# A nanobody against a DUF4286 domain protein

The target is a DUF4286 domain-containing protein from Flavobacteriaceae.

Target sequence: MIIYNITMNIDESIHIEWLEWIKEYVQQILATNLFAKVVLIKVLVDEDMSGITYSVQYYVNSKLDLEVFQNKYYADFQSIALKRFGDKMLIFSTELELIEEFKFIKSQ

Starting nanobody, numbered sequentially rather than by an antibody scheme: EVQLVESGGGLVQTGDSLRLSCAASGSIINIKNAAWFRQAPGKQRELVARVDGDDNIQYADFAKVRFTISRDTAKQTVYLQMSSLRPEDTAVYYCAVLDLIIFYWGQGTQVTVSS

In silico complex, binder last:
Amino acid sequence: MIIYNITMNIDESIHIEWLEWIKEYVQQILATNLFAKVVLIKVLVDEDMSGITYSVQYYVNSKLDLEVFQNKYYADFQSIALKRFGDKMLIFSTELELIEEFKFIKSQ
Amino acid sequence: EVQLVESGGGLVQTGDSLRLSCAASGSIINIKNAAWFRQAPGKQRELVARVDGDDNIQYADFAKVRFTISRDTAKQTVYLQMSSLRPEDTAVYYCAVLDLIIFYWGQGTQVTVSS
């Protein structure tokens, strides 16, 4: 399982519009059936960074499916987002591999 | 500890060029996600250029023609090549590197462009 992590710093002036936009975009992306899930996370940090930092994590079954997303959908996303929000939205990307997910196992 | 150290600033004349460097030190830092910002006296910090982990680059409008961001991952160093400098480019220039969700910042290097 690959997690394609997109970290975005969002200027306060576009924050509400961006939140509405990203939620709609995520629903469209989920409809492609490339992803097991997509998680939208607000980063809670004490740092001197203006704006609000979010992580959008795309859970993809394989590297091949990630390449499809990157080539077919993500380039369009980045182009549209930069055209609409410009330098008020900073975008960064990191690939992660999910090694294991743990759950508490209750015993009898 | 991770540290970012900017260098290459200084006092120059209008029309000159400068190359800023940002060296990452400390163990295990990924400089694929990097940016340059600047802050002039009395102004808000503003983006100059950024490069992401997929080699996509964004420039602020004032930088598109005159400035070039690059990086050398083997040297853990980010660069900003500035040309045709103008007095309005006078600012402290900051390098930033993103490690997943945590931003690391340098302390800045002063660039002063005289008439």
């Amino acid at each position: 399982m690959i997690i394609y992590n997109i970290t975005m710093n969002i200027d306060e002036s576009i924050h509400i519009e961006w939140l509405e936009w990203i939620k709609e975009y995520v629903q469209q992306i989920l409809a492609t059936n490339l992803f097991a899930k997509v998680v939208l996370i607000k980063v809670l940090v004490d740092e001197d960074m203006s704006g609000i930092t979010y992580s959008v994590q795309y859970y993809v079954n394989s590297k091949l499916d990630l390449e499809v997303f990157q080539n077919k959908y993500y380039a369009d996303f980045q182009s549209i987002a930069l055209k609409r929000f410009g330098d008020k939205m900073l975008i960064f990307s990191t690939e992660l591999e999910l090694i294991e997910e743990f759950k508490f196992i209750k015993s009898q | 500890e991770v540290q970012l150290v900017e260098s290459g600033g200084g006092l120059v004349q209008t029309g000159d060029s400068l190359r800023l460097s940002c060296a990452a030190s400390g163990s295990i830092i990924n400089i694929k996600n990097a940016a340059w910002f600047r802050q002039a006296p009395g102004k808000q910090r503003e983006l100059v250029a950024r490069v992401d982990g997929d080699d996509n680059i964004q420039y602020a409008d004032f930088a598109k023609v005159r400035f070039t961001i690059s990086r050398d991952t083997a040297k853990q160093t980010v660069y900003l090549q500035m040309s045709s400098l103008r007095p309005e480019d006078t600012a402290v220039y900051y390098c930033a590197v993103l490690d997943l969700i945590i931003f690391y910042w340098g302390q800045g290097t002063q660039v002063t462009v005289s008439s």

All structures and binding effects here come from computation, not measurement.

## CDR3 and CDR2 against the target's strands

The first mutant carries L to Y at position 100, in the binder's CDR3. The leucine rests on target N5, T94 and L96, and its backbone hydrogen-bonds to T7. This variant is predicted to be a weaker binder than the parent sequence, here the starting design. No reliable pose emerges, so the contacts cannot tell us why.

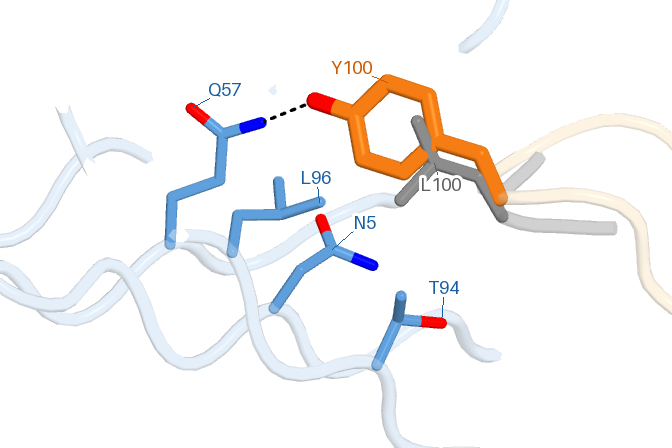
L to Y at position 100 near target N5, Q57, T94 and L96, with the old side chain gray, the new one orange and target residues blue. Dashes in these pictures mark polar contacts in a single prediction; a bond that most other predictions lack is treated as absent in the text.

Next is V to I at position 51, a CDR2 residue that only grazes target F92. If tested, it should come out behind the parent sequence. The complex is too uncertain to show what the extra carbon does.

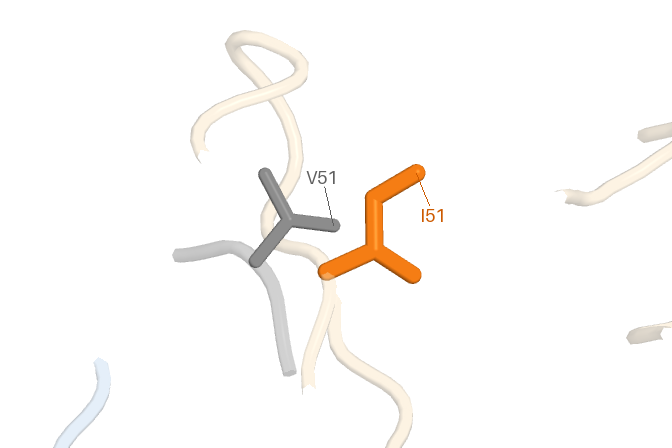
V to I at position 51, with no target residue close enough to draw.

One mutant combines R to K at position 50 with L to F at position 98. The binder's R50 hydrogen-bonds to the backbone of target I91 and lies against F92, while its L98 touches T7 and F92. Under these substitutions, the interface is expected to weaken. There is no dependable pose, and neither change can be blamed individually.

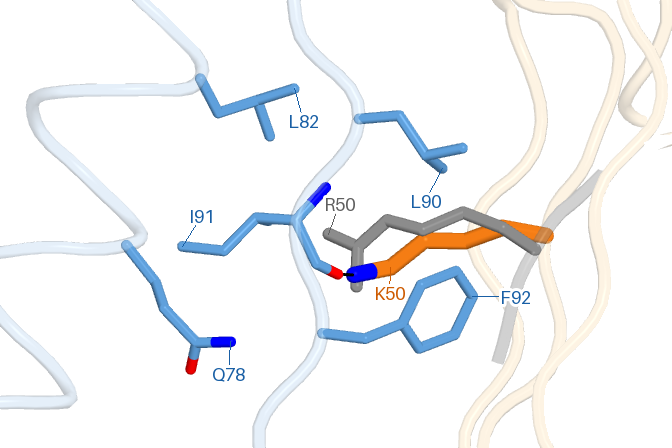
R to K at position 50, near target Q78, L82, L90, I91 and F92.

With L to F at position 100, a ring replaces the leucine on target N5, T94 and L96. In predicted standing, it roughly matches the parent sequence, which is kept. Phenylalanine retains N5, L96 and the backbone bond to T7 but loses T94, suggesting that a ring fits without adding much.

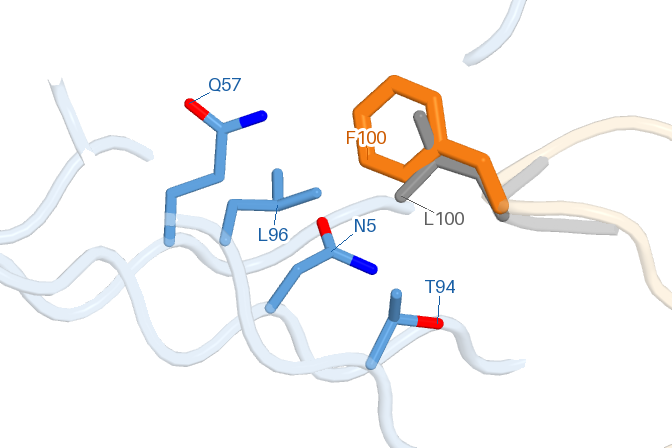
L to F at position 100, near target N5, Q57, T94 and L96.

Now L to N at position 98 comes with I to L at position 101. The old residues touch target T7 and F92, and target V43, respectively. It seems from the prediction that this variant binds more strongly, and it becomes the parent sequence. Both new side chains keep those partners. Binder R50 gains target L90 and binder F103 gains T7, while binder L47, G53 and N56 lose contacts with L90, S93 and Q78. The nanobody may be settling differently, though neither substitution can take the credit alone.

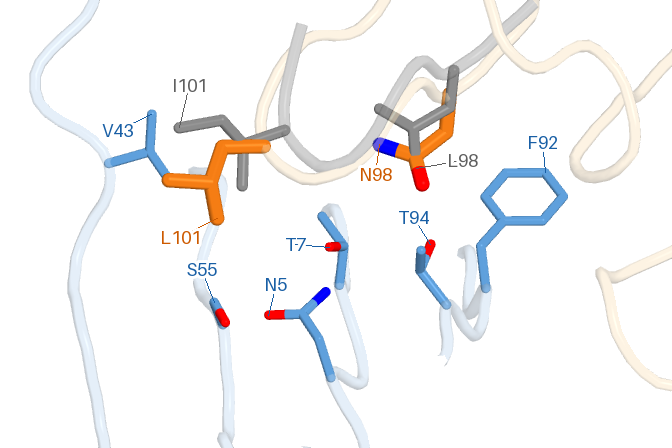
L to N at position 98 and I to L at position 101, near target T7, V43 and F92.

N to D at position 98 puts a charge on the side chain touching target T7 and F92. The computed verdict on binding is much worse, with no trustworthy pose. The two residues are nearly the same shape, so the likely cost is stripping water from a carboxylate beside an aromatic ring.

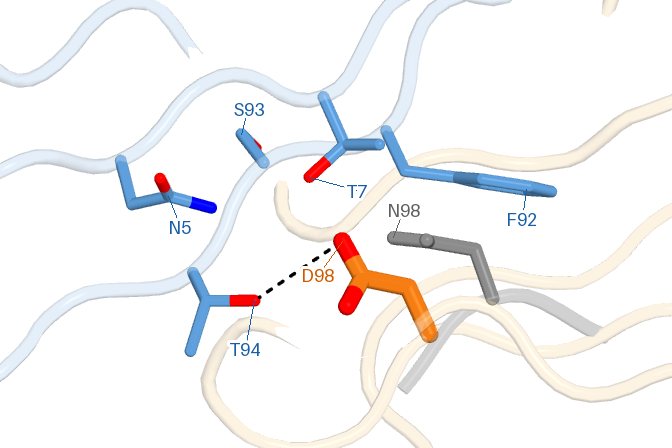
N to D at position 98, near target T7, F92 and T94.

## Position 100 and residues around target F92

L to Y at position 100 returns, now alongside the binder's N98 and L101, with the leucine still on target N5, T94 and L96. This variant is predicted to be a stronger binder than the parent sequence and is carried forward. Tyrosine keeps that packing and the backbone bond to T7, and adds a hydrogen bond to target Q57, which plausibly explains the gain. Binder D54 loses its bonds to target Y4 and S93, and binder N98 leaves T7. Since the same substitution fared worse earlier, its value appears to depend on its CDR3 neighbors.

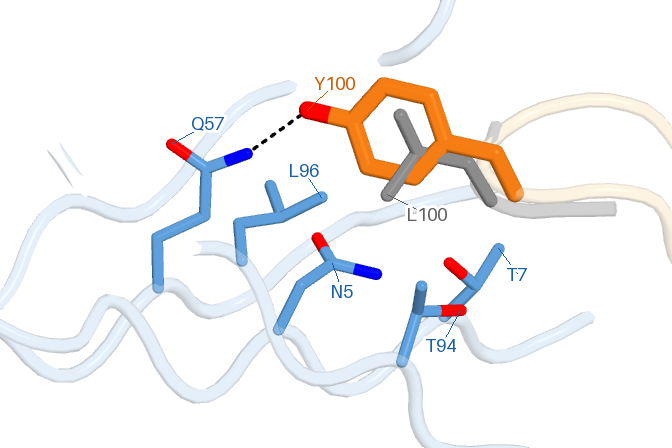
L to Y at position 100, near target N5, T7, Q57, T94 and L96.

Another mutant pairs V to F at position 51, which skims target F92, with Y to K at position 100, which sits on N5, T94 and L96 and bonds to Q57. If tested, it should fall far behind the parent sequence. The new phenylalanine hardly reaches F92, and lysine keeps only the backbone bond to T7. Binder D52 gains bonds to target S93, while binder L47 leaves D87. The lost packing at position 100 is a likely cause, but it is not isolated.

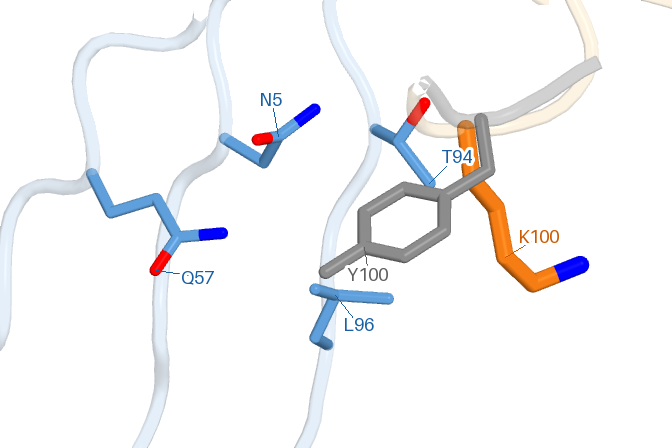
Y to K at position 100, near target N5, Q57, T94 and L96.

Next come N to G at position 33 and Y to F at position 100. The CDR1 asparagine lies on target F92 and bonds to the S93 backbone, while the tyrosine bonds to Q57. With both substitutions, the modelled interface becomes much weaker. Glycine loses the S93 bond and scarcely meets F92, and binder R50 also leaves that ring. Phenylalanine preserves the tyrosine's packing but cannot bond to Q57. Either change could be responsible.

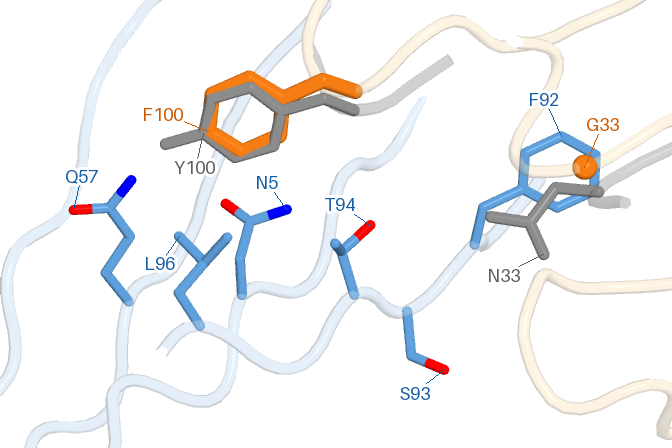
N to G at position 33 and Y to F at position 100, near target Q57, F92, S93 and L96.

L to V at position 101 shortens the side chain covering target V43. It is predicted to underperform the parent sequence. Valine still touches V43, and binder W105 gains target S50, so no lost contact explains the result. Leucine's reach and shape may simply fit better.

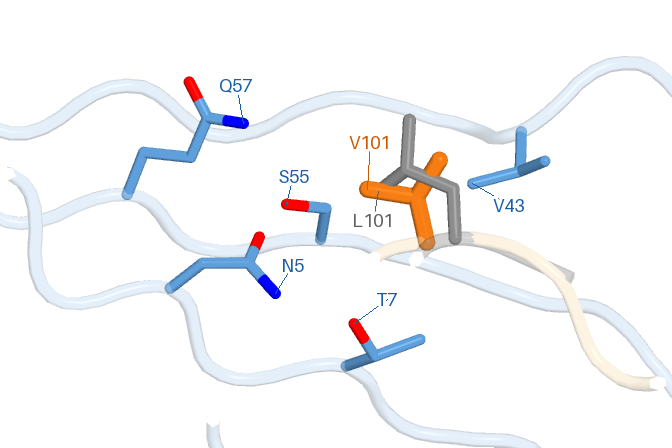
L to V at position 101, near target T7, V43 and S55.

D to S at position 52 alters a CDR2 residue that now leans on target F92. This variant seems, in the model, to bind less strongly than the parent sequence. Serine keeps F92, but binder N33 loses its bond to the target's S93 backbone, possibly because the smaller residue supports it less well.

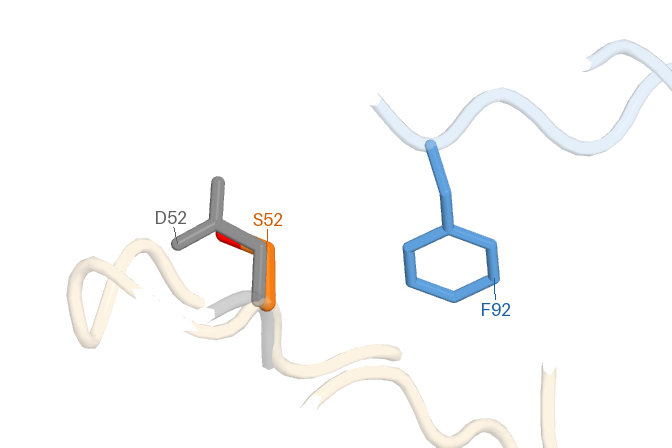
D to S at position 52, beside target F92.

R to I at position 50 and D to I at position 52 together replace charged residues lying against target F92. The predicted verdict is about steady, and the parent sequence stays. Both isoleucines touch F92, while binder A35 and L47 lose target L90 and D87. The pair of charges appears dispensable, perhaps because these positions mainly supply packing.

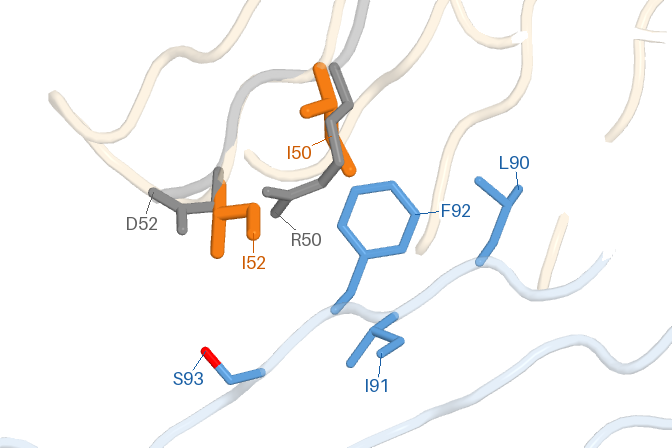
R to I at position 50 and D to I at position 52, near target L90, I91, F92 and S93.

Y to G at position 100 removes the side chain that covers target N5, T94 and L96 and bonds to Q57. This variant is predicted to be a far weaker binder than the parent sequence, and it finds no convincing pose. Glycine probably both empties the site and loosens the loop.

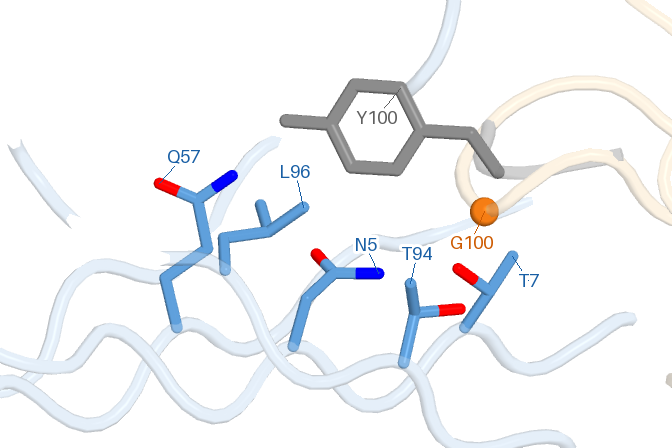
Y to G at position 100, near target N5, T7, Q57, T94 and L96.

Y to S at position 100 offers the same target patch a hydroxyl without the ring. If tested, it should come out behind the parent sequence. Only the backbone bond to T7 survives there, although binder Q44 and R45 gain hydrogen bonds to target K88 and N9. Serine is presumably too short to cover the patch or reach Q57.

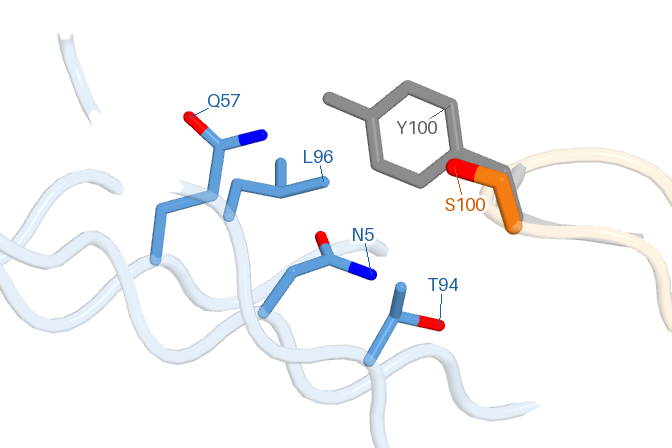
Y to S at position 100, near target N5, Q57, T94 and L96.

N to V at position 33 changes the residue that touches target F92 and bonds to the S93 backbone. Under this substitution, the interface is expected to become much weaker. No credible pose is found, but valine's branched, nonpolar side chain may suit an exposed strand backbone poorly.

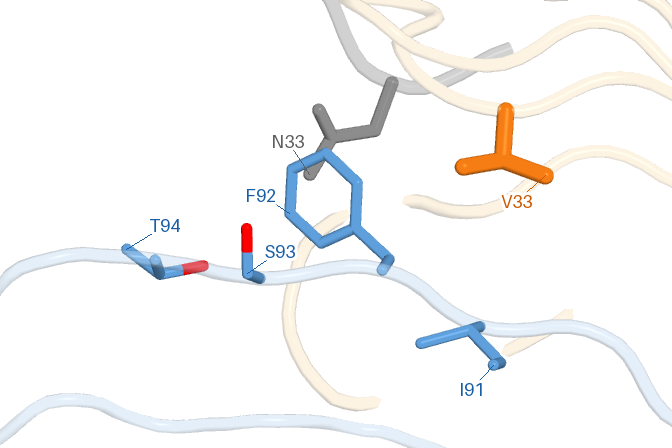
N to V at position 33, near target I91, F92, S93 and T94.

## CDR3 near target V43, and CDR2

L to D at position 101 swaps the leucine on target V43 for an acid. It is computed to underperform the parent sequence by a wide margin, with no reliable pose. A short, charged side chain is probably a poor partner for valine's hydrocarbon surface.

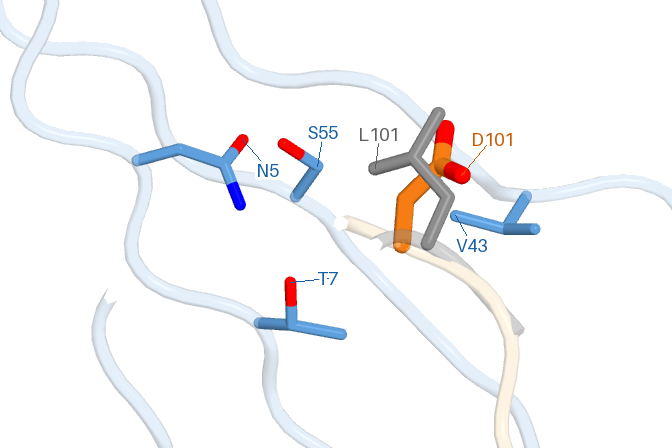
L to D at position 101, near target N5, T7, V43 and S55.

R to F at position 50 is combined with F to Y at position 103. The arginine lies on target F92, and the phenylalanine nestles among target T7, M8, N9, T53, L90 and F92. The prediction suggests that this variant binds far less strongly than the parent sequence. An added hydroxyl may crowd that enclosed site, but there is no dependable pose, and the ring at position 50 could equally be responsible.

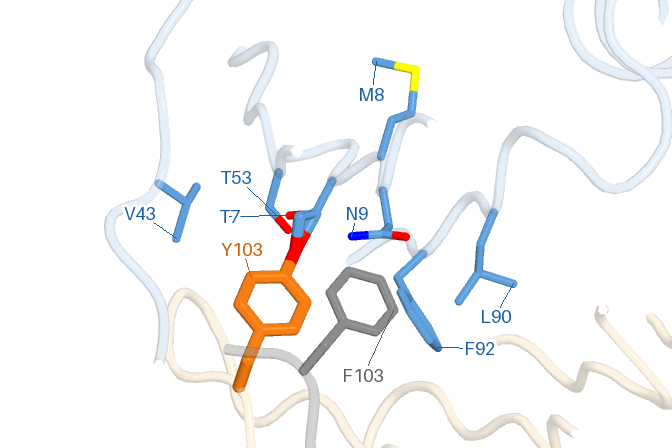
F to Y at position 103, near target T7, M8, N9, T53, L90 and F92.

V to I at position 51 returns on the current parent sequence, where the valine still only brushes target F92. The computed verdict is improved binding, and the substitution is kept. Isoleucine makes no more contact than valine did. Instead, the binder's framework gains hydrogen bonds from Q44 to target K88 and from R45 to N9, plus a salt bridge from R45 to D11. Binder N33 loses its S93 bond, and W105 leaves target M49. The effect looks indirect and, given the earlier result, dependent on the remodelled CDR3.

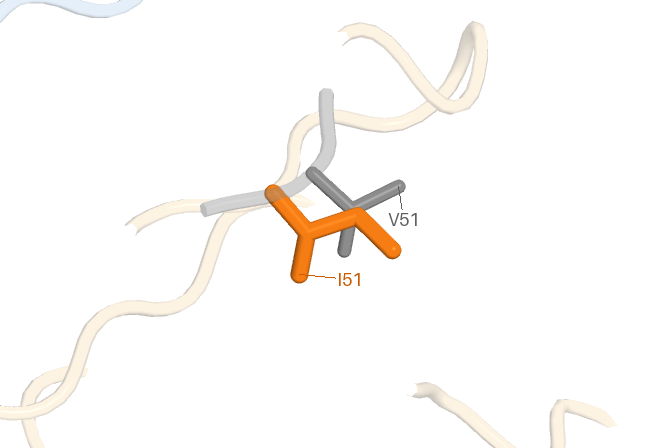
V to I at position 51, with no target residue near enough to show.

Y to M at position 100 puts a flexible chain where the ring meets target N5, Q57, T94 and L96. This variant is predicted to be a weaker binder than the parent sequence. Methionine keeps T94, L96 and the backbone bond to T7 but loses N5 and Q57, suggesting that the polar side of this patch matters too.

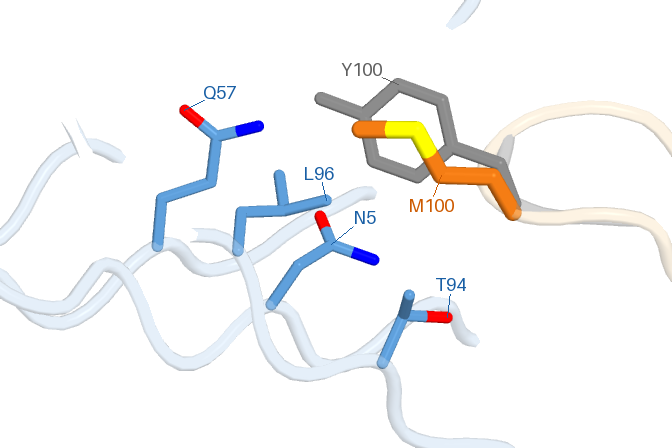
Y to M at position 100, near target N5, Q57, T94 and L96.

## What this target wants

The best design carries V to I at position 51, L to N at 98, L to Y at 100 and I to L at 101. It is predicted to bind far better than the starting nanobody, although its modelled interface is only moderately certain.

Final sequence: EVQLVESGGGLVQTGDSLRLSCAASGSIINIKNAAWFRQAPGKQRELVARIDGDDNIQYADFAKVRFTISRDTAKQTVYLQMSSLRPEDTAVYYCAVNDYLIFYWGQGTQVTVSS

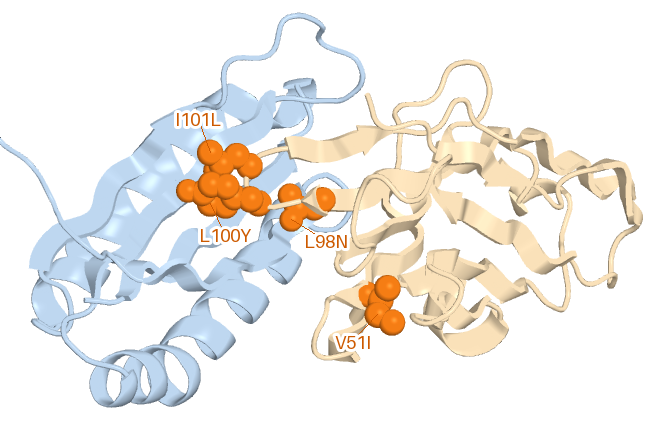
The final complex, with the target pale blue, the binder pale orange and side chains that differ from the start as orange spheres.

The predictions favor a binder that covers the target's strands around F92, here using N33, R50, D52, N98 and F103. In CDR3, they favor tyrosine at position 100 to span target N5, T94 and L96 and bond to Q57, leucine at 101 against V43, and an uncharged residue at 98. Binder F103 packs broadly and seems worth keeping, though it is never varied alone. Asparagine is preferred at 33, while 50 and 52 tolerate a pair of isoleucines. The binder's framework adds polar contacts with target N9, D11 and K88.

The predictions argue against acids at binder positions 98 and 101, small or flexible side chains at 100, valine at 33 or 101, and serine at 52. They favor Y100 and I51 only in the later sequences, so a substitution that fares poorly once can be worth revisiting after other positions change.